# Nanobody mutations against a Bacteroidales winged helix-turn-helix protein

The target is a winged helix-turn-helix domain-containing protein from Bacteroidales.

Target sequence: MVRLSINDKAYRIWQLLIDEKCMSVQGIAAHTYYEKEHVLLSLGWLIRENLVVLHDDDGVLLAELVTPISEKYY

Starting nanobody, numbered sequentially: QVQLQESGGGLVQAGGSLRLSCAASGSDVSDYVFGWYRQAPGKEREQVAGISSSGFALYADSVKGRFTISRDNDTVYLQMNSLKPEDTAVYYCAAYEIDTSSLELTNSYWGQGTQVTVSS

Folding the sequences together gives this model.
Amino acid sequence: MVRLSINDKAYRIWQLLIDEKCMSVQGIAAHTYYEKEHVLLSLGWLIRENLVVLHDDDGVLLAELVTPISEKYY
Amino acid sequence: QVQLQESGGGLVQAGGSLRLSCAASGSDVSDYVFGWYRQAPGKEREQVAGISSSGFALYADSVKGRFTISRDNDTVYLQMNSLKPEDTAVYYCAAYEIDTSSLELTNSYWGQGTQVTVSS
């Protein structure tokens, strides 16, 4: 039996964003199979740590990796 | 403002270890996030580890369990164990901060890199 804390989920969301750079909250939930509430709590942790920022794009919440790499990822 | 200098790279056989250091100077970096990045020939630069100002450490899946990032005020380390030929790359240290009001990246700095070569 494996337990995943909010910190463990935050860790996995951060790893996902290293590859994807930017994803909607709904997209993260769909990819990870985490409950949306747990995705949001994990993103709150990542935001507090200055690792992720949220954008509101026309009503859609997007999580973006904070990175000093300036290259385009799309 | 901030200068970053990596050291500790070199040639090592597979299964070996190296310890990289990133010395920060010029300004106080206590509130900065640091990361280790690597770029192999013909590939894009990728992040392998990160550490927040509070010491929260994160690793790419490819290095988790083998690499450990740590920080001591103005110096950041990457302990690399169980090295594989696939780890061969130039390793870069980077540091950055976000303006907490605007949530935008305000300052970012890169080191010049240190070569790590892992022979089979």

All structures and binding effects here come from computation rather than measurement.

## Mutant 1: L58N, Y59E, Y96D

L58N, Y59E and Y96D together are predicted to be very damaging relative to the starting design. In CDR2, the binder's L58 rests against target Y11, W14 and L51, while the Y59 backbone hydrogen-bonds to target Y11 and Q15. In CDR3, Y96 covers target V66 and P68 and hydrogen-bonds to the V66 backbone. The mutant cannot be placed reliably, perhaps because polar side chains suit these hydrophobic patches poorly.

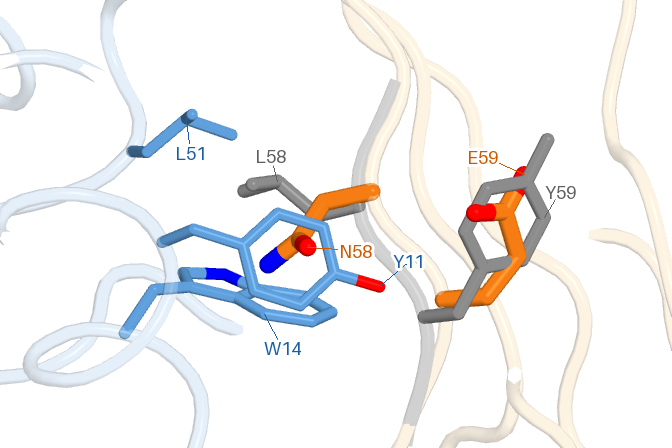
L58N and Y59E overlaid on the earlier pose near target Y11, W14 and L51, with old side chains gray, new ones orange and target residues blue. These views use one predicted model apiece and draw its polar contacts as dashes; the text follows the consensus of the predictions, so the two can differ.

## Mutant 2: Y96F, I98V

Y96F with I98V also looks severely damaging in the prediction. Y96F removes the hydroxyl available to the target's V66 backbone, and I98V shortens a CDR3 side chain lying against target N50 and V66. Both are conservative, yet the binding geometry becomes uncertain.

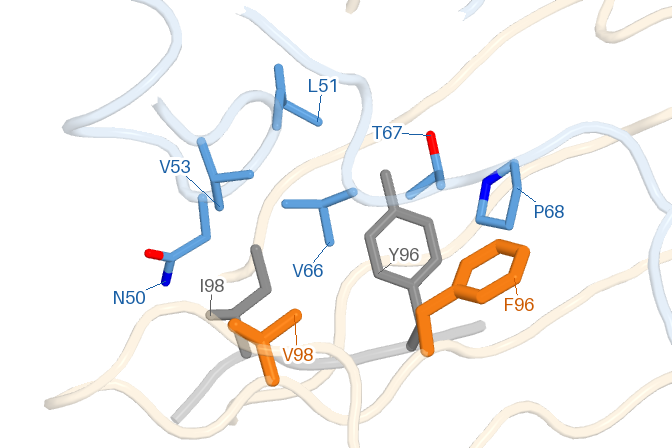
Y96F and I98V near target N50, V66 and P68.

## Mutant 3: F56M, Y59F, I98Q

The prediction for F56M, Y59F and I98Q is a large, damaging effect. The binder's F56, in CDR2, contacts target W45, E49 and L51. Methionine trades that ring for a flexible chain, and glutamine brings an amide toward target V66, but without a dependable complex neither can be singled out.

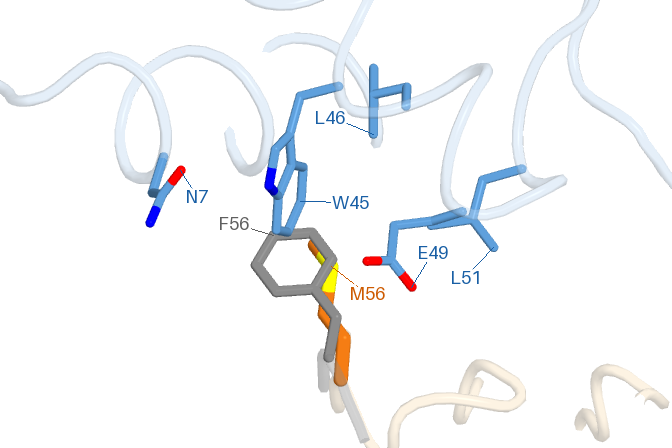
F56M near target W45, E49 and L51.

## Mutant 4: A94P, I98V, S108G

Combining A94P, I98V and S108G is predicted to be damaging, though less so than the preceding mutants. The binder's A94 and S108 both touch target P68 from the ends of CDR3. No clear binding mode emerges; proline and glycine may disturb the backbone that supports the loop.

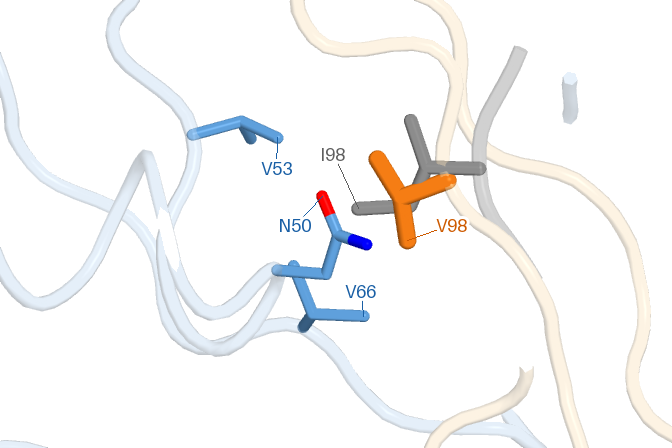
I98V near target N50, V53 and V66.

## Mutant 5: F56H, I98R

F56H plus I98R is computed to be highly damaging. Histidine offers a more polar ring to target W45 and L51, and arginine brings a long, charged chain toward target V66. Either could spoil hydrophobic packing, although the new contacts are unresolved.

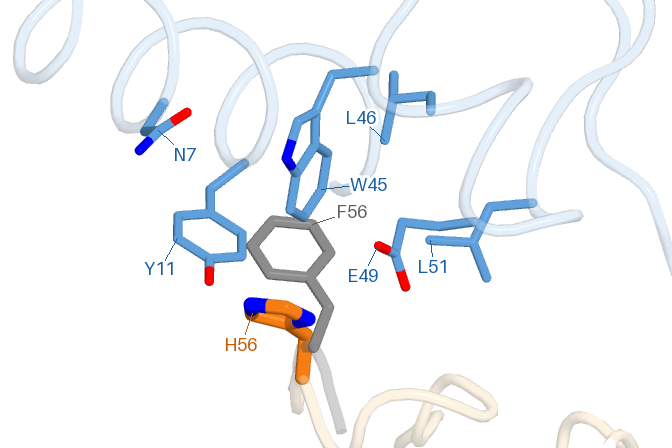
F56H near target W45, E49 and L51.

## Mutant 6: L105Q, S108I

For L105Q and S108I, the modelled effect is again strongly damaging. The binder's L105, in CDR3, only grazes target V66, T67 and P68, and S108 sits against P68. Isoleucine might seem a good partner for proline, but the mutant has no trustworthy placement, and the old contacts do not explain why.

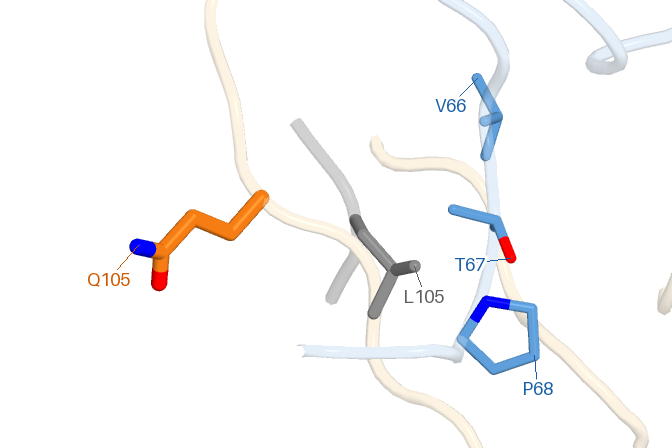
L105Q overlaid on the earlier pose near target V66, T67 and P68.

## Mutant 7: S52N, I98L

S52N with I98L is predicted to be damaging. The binder's S52, in CDR2, hydrogen-bonds to target E49, and the longer asparagine may not fit that spacing. Leucine also changes the shape presented to target N50 and V66. Where this mutant sits remains unclear.

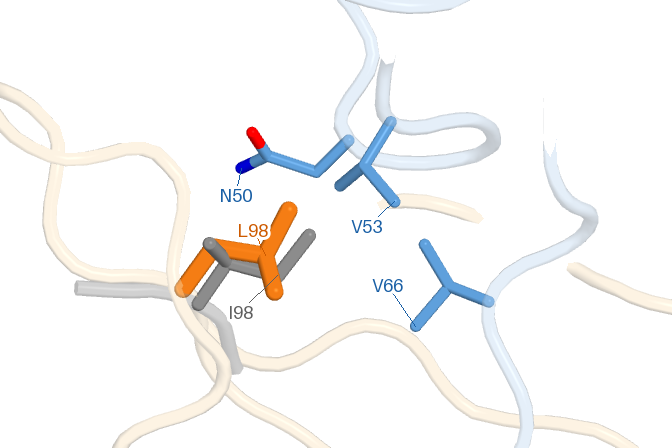
I98L near target N50, V53 and V66.

## Mutant 8: L58D, A94R

Introducing L58D and A94R is expected to be very damaging. Both put charge at nonpolar contacts, aspartate by target Y11, W14 and L51 and arginine by target P68. The cost of burying charge may explain why no convincing complex forms.

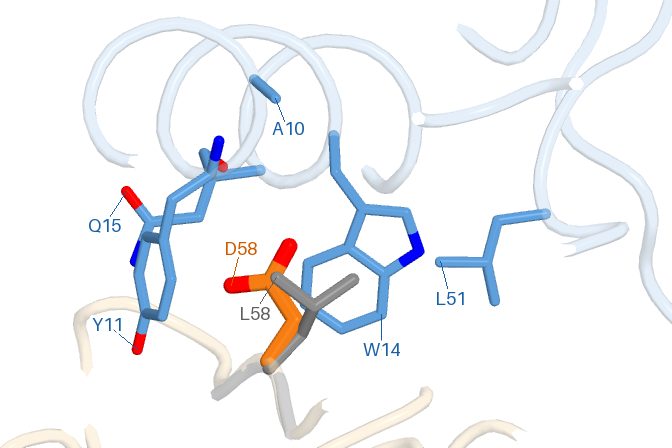
L58D overlaid on the earlier pose near target Y11, W14 and L51.

## Mutant 9: Y96F, I98T

Y96F and I98T are severely damaging in the model, so the starting nanobody remains the best design so far. Threonine keeps isoleucine's branching but offers less nonpolar surface to target V66. This poorly defined complex shares the missing Y96 hydroxyl with mutant 2, which casts suspicion on Y96F without isolating it.

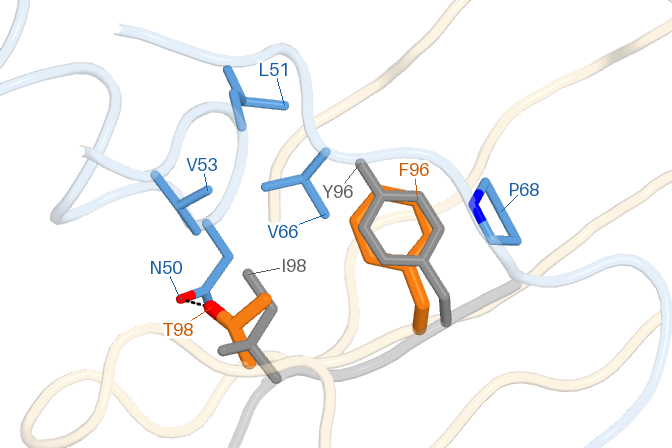
Y96F and I98T near target N50, V66 and P68.

## Mutant 10: G50I, F56I

G50I and F56I together are predicted to be strongly advantageous, and this becomes the best design so far. In CDR2, the binder's G50 scarcely reaches target W14, whereas I50 packs against both W14 and L51. I56 keeps the contacts with target W45 and E49 but gives up L51. Plausibly, I50 fills a hydrophobic gap while the smaller I56 makes room, though neither is tested alone.

Elsewhere, framework Q47 gains target I18, and the binder's Y59 stops packing against target Y11. The hydrogen bond from Y96 now goes to the target's N50 backbone.

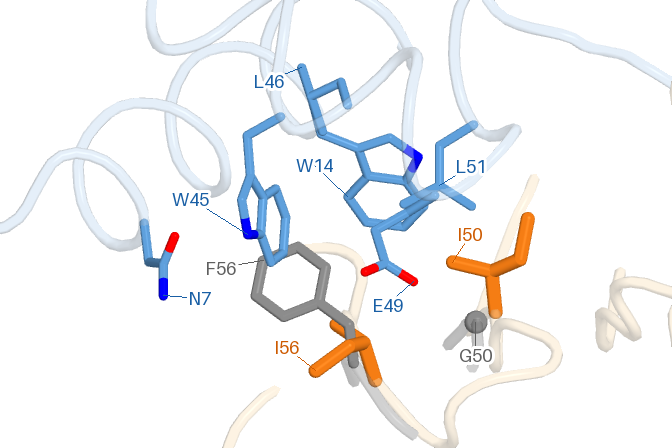
G50I and F56I near target W14, W45, E49 and L51.

## Mutant 11: V33H, I50L, Y96V

Against mutant 10, V33H, I50L and Y96V are predicted to be highly damaging. V33, in CDR1, only brushes target E49, N50 and L51, and histidine may crowd them. Leucine reshapes the contact with target W14 and L51, while V96 lacks tyrosine's ring and its hydrogen-bonding group. The complex is too uncertain to separate these effects.

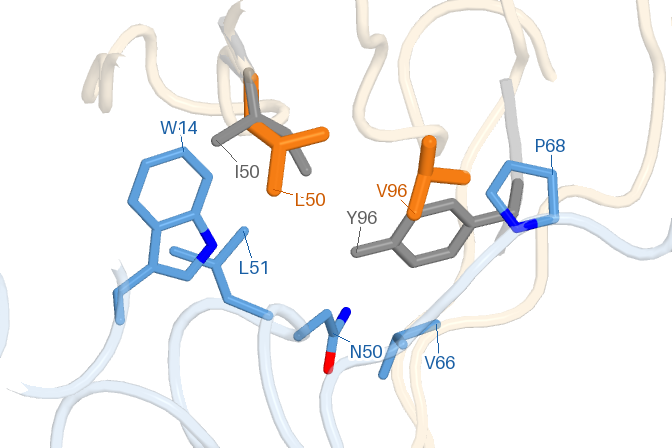
I50L and Y96V overlaid on the earlier pose near target W14, N50, L51 and V66.

## Mutant 12: I98S, L105S, S108F

I98S, L105S and S108F come out as advantageous in the prediction, and all are carried forward with G50I and F56I in the best design so far. S108 had touched target P68 and hydrogen-bonded to the I69 backbone; F108 instead spreads across V66, T67 and P68. S98 gives up target V66 but stays against N50, adding a backbone hydrogen bond. S105 lets go of target I69.

Meanwhile, the binder's L103 gains target E64 and V66, framework Y37 gains I69, and Y96 loses P68. CDR3 seems to redistribute its packing, and the credit belongs to the combination.

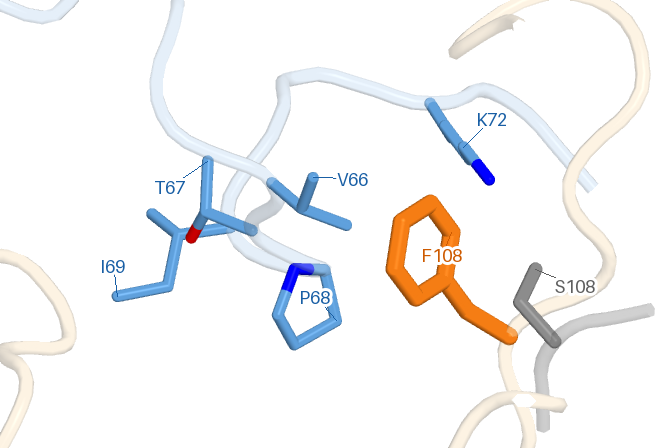
S108F near target V66, T67, P68 and I69.

## Mutant 13: S54Q, A94S, F108N

Relative to mutant 12, S54Q, A94S and F108N are computed to be very damaging. The binder's S54, in CDR2, hydrogen-bonds to target E49, and glutamine changes its reach. The other mutations make the surface facing target P68 more polar. No reliable arrangement is found, possibly because that proline loses its nonpolar cover.

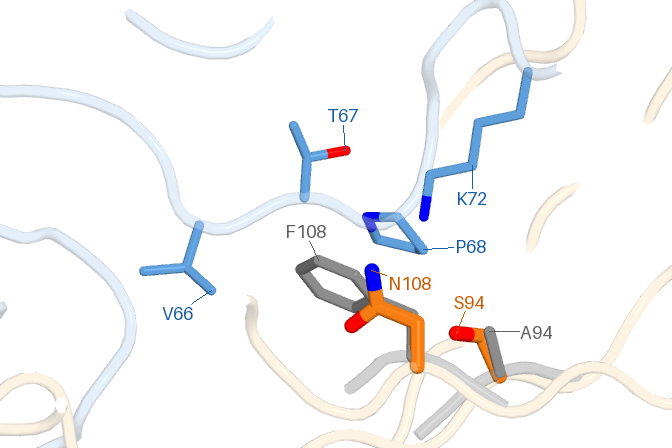
F108N and A94S overlaid on the earlier pose near target V66, T67 and P68.

## Mutant 14: S54N, L58E, Y96N

A heavily damaging effect is predicted for S54N, L58E and Y96N. Asparagine alters a hydrogen-bond partner of target E49, glutamate puts charge beside target W14 and L51, and N96 removes the ring against target V66. The placement is unresolved, as in the other mutants with a polar residue at binder position 58.

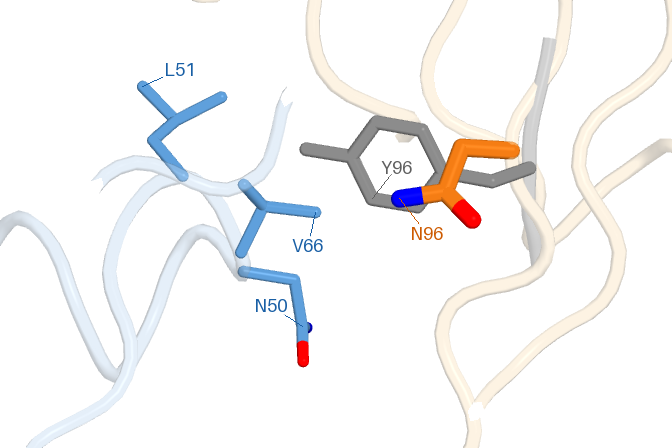
Y96N overlaid on the earlier pose near target N50, L51 and V66.

## Mutant 15: Y96F, S98V, L103H

Y96F, S98V and L103H are predicted to be strongly damaging. F96 touches target V66 and P68, and V98 touches N50 and V66, but both hydrogen bonds to target N50 disappear. H103 loses leucine's hold on target E64 and V66. The binder's V33 gains target L51, while L58 loses it and Q47 loses I18. The added packing apparently cannot make up for these losses.

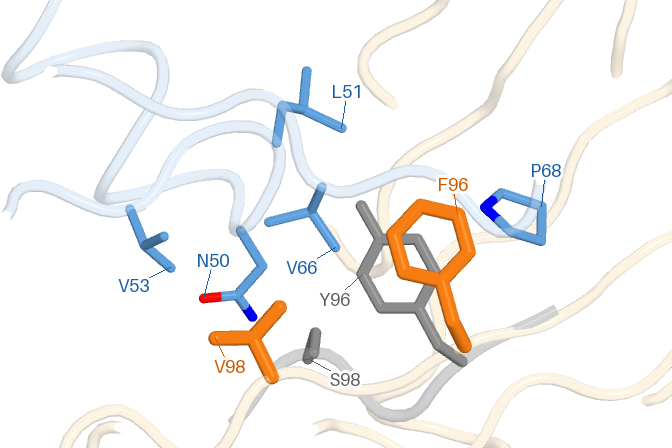
Y96F and S98V near target N50, V66 and P68.

## Mutant 16: D31N, E104P

D31N with E104P is predicted to be tolerated, with little change, and is not carried forward. Neither position, in CDR1 and CDR3 respectively, holds the target before or after mutation. The neighbouring L103 loses target E64 and V66, suggesting that this packing is dispensable.

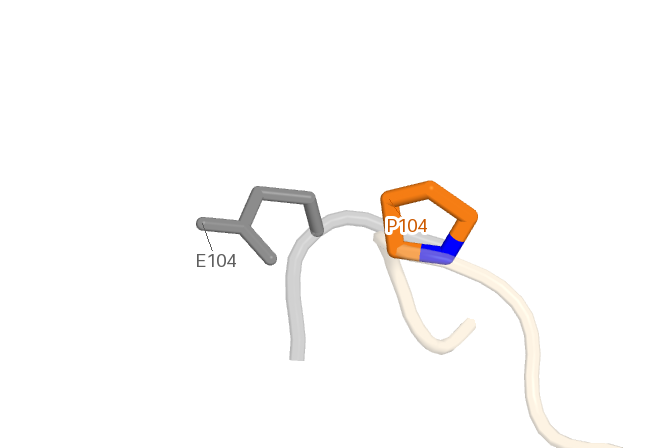
E104P, with no target residue near enough to be drawn.

## Mutant 17: S54R, Y59F

The model finds S54R and Y59F tolerated, leaving predicted binding about level, and mutant 12 stays the best design so far. R54 replaces serine's hydrogen bond to target E49 with a salt bridge. It also lies against target R48 and hydrogen-bonds to its backbone, but the like charges may cancel any benefit. F59 keeps the backbone hydrogen bonds to target Y11 and Q15, which need no side-chain hydroxyl. The binder's L58 gains target W45, and framework W110 loses target I69.

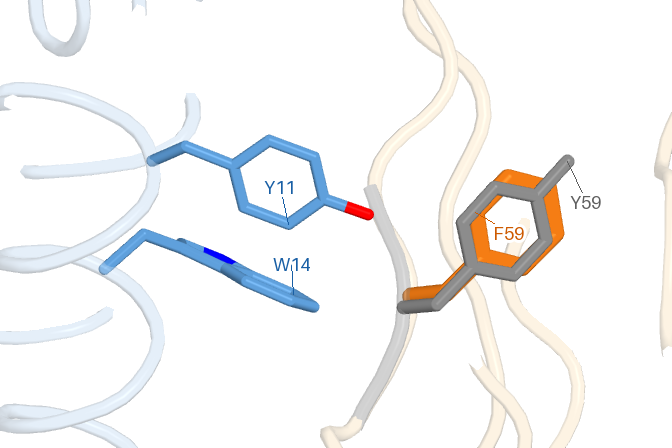
Y59F near target Y11 and W14.

## Mutant 18: I50F, S54K, F108T

I50F, S54K and F108T are expected to be severely damaging. Phenylalanine may be too bulky against target W14 and L51, and threonine would cover less of target V66 to P68. Lysine could pair with target E49, but the modelled complex is too uncertain to tell.

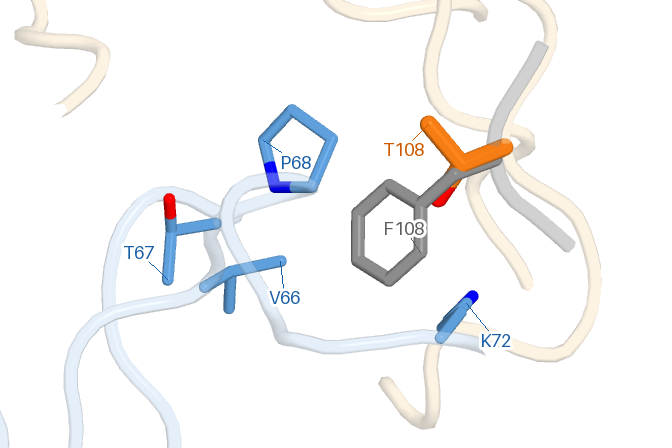
F108T overlaid on the earlier pose near target V66, T67 and P68.

## Mutant 19: I56S, F108L

With I56S and F108L, the predicted effect is very damaging. Serine takes hydrophobic bulk away from target W45, and leucine replaces the flat ring over target V66 to P68. The nanobody no longer settles into a dependable position, perhaps because both sides of the interface lose packing.

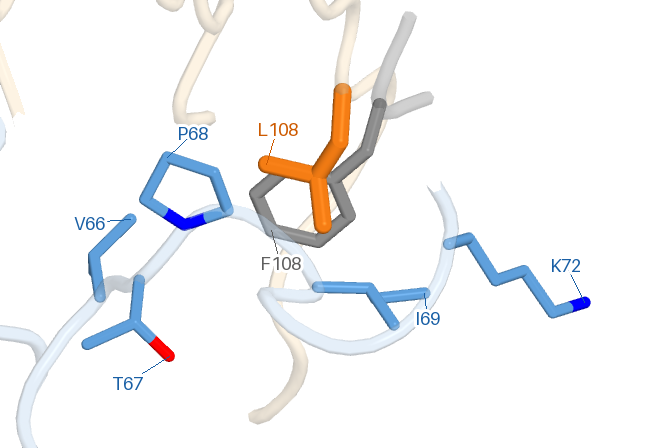
F108L near target V66, T67 and P68.

## What this target wants from a binder

The best design overall is mutant 12, carrying G50I, F56I, I98S, L105S and S108F. It is predicted to bind far better than the start, with a confidently modelled interface.

Final sequence: QVQLQESGGGLVQAGGSLRLSCAASGSDVSDYVFGWYRQAPGKEREQVAIISSSGIALYADSVKGRFTISRDNDTVYLQMNSLKPEDTAVYYCAAYESDTSSLESTNFYWGQGTQVTVSS

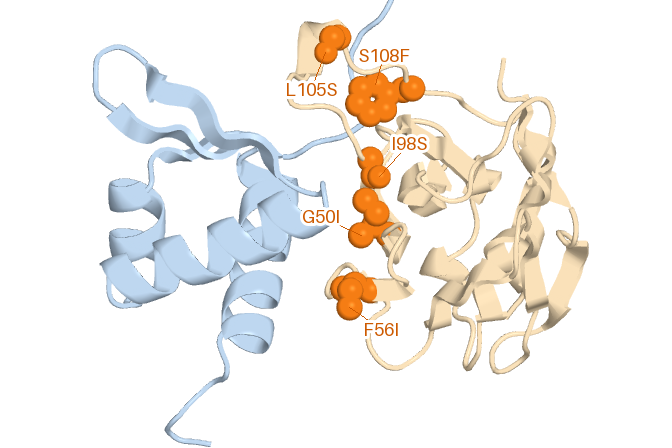
The final complex, with the target pale blue, the binder pale orange and side chains differing from the start as orange spheres.

The predictions favor two hydrophobic contact areas, though every mutant combines mutations and single-position preferences are inferred. In CDR2, aliphatic I50, I56 and L58 cover target Y11, W14, W45 and L51. Across the interface, aromatic Y96 and F108, small A94, and framework Y37 and W110 cover the target's V66 to I69 loop.

Between these areas, the predictions favor hydrogen bonds from the binder's S52 and S54 to target E49, and from Y96 and S98 to target N50. Binder position 59 contributes through its backbone, and phenylalanine there is tolerated alongside arginine at 54.

The combinations to avoid, by these predictions, put polar or charged side chains at binder positions 56 or 58, replace Y96 or A94, or shrink F108 once it is in place. Even hydrophobic swaps at I50 appear only in damaging mutants, so shape probably matters as well as polarity.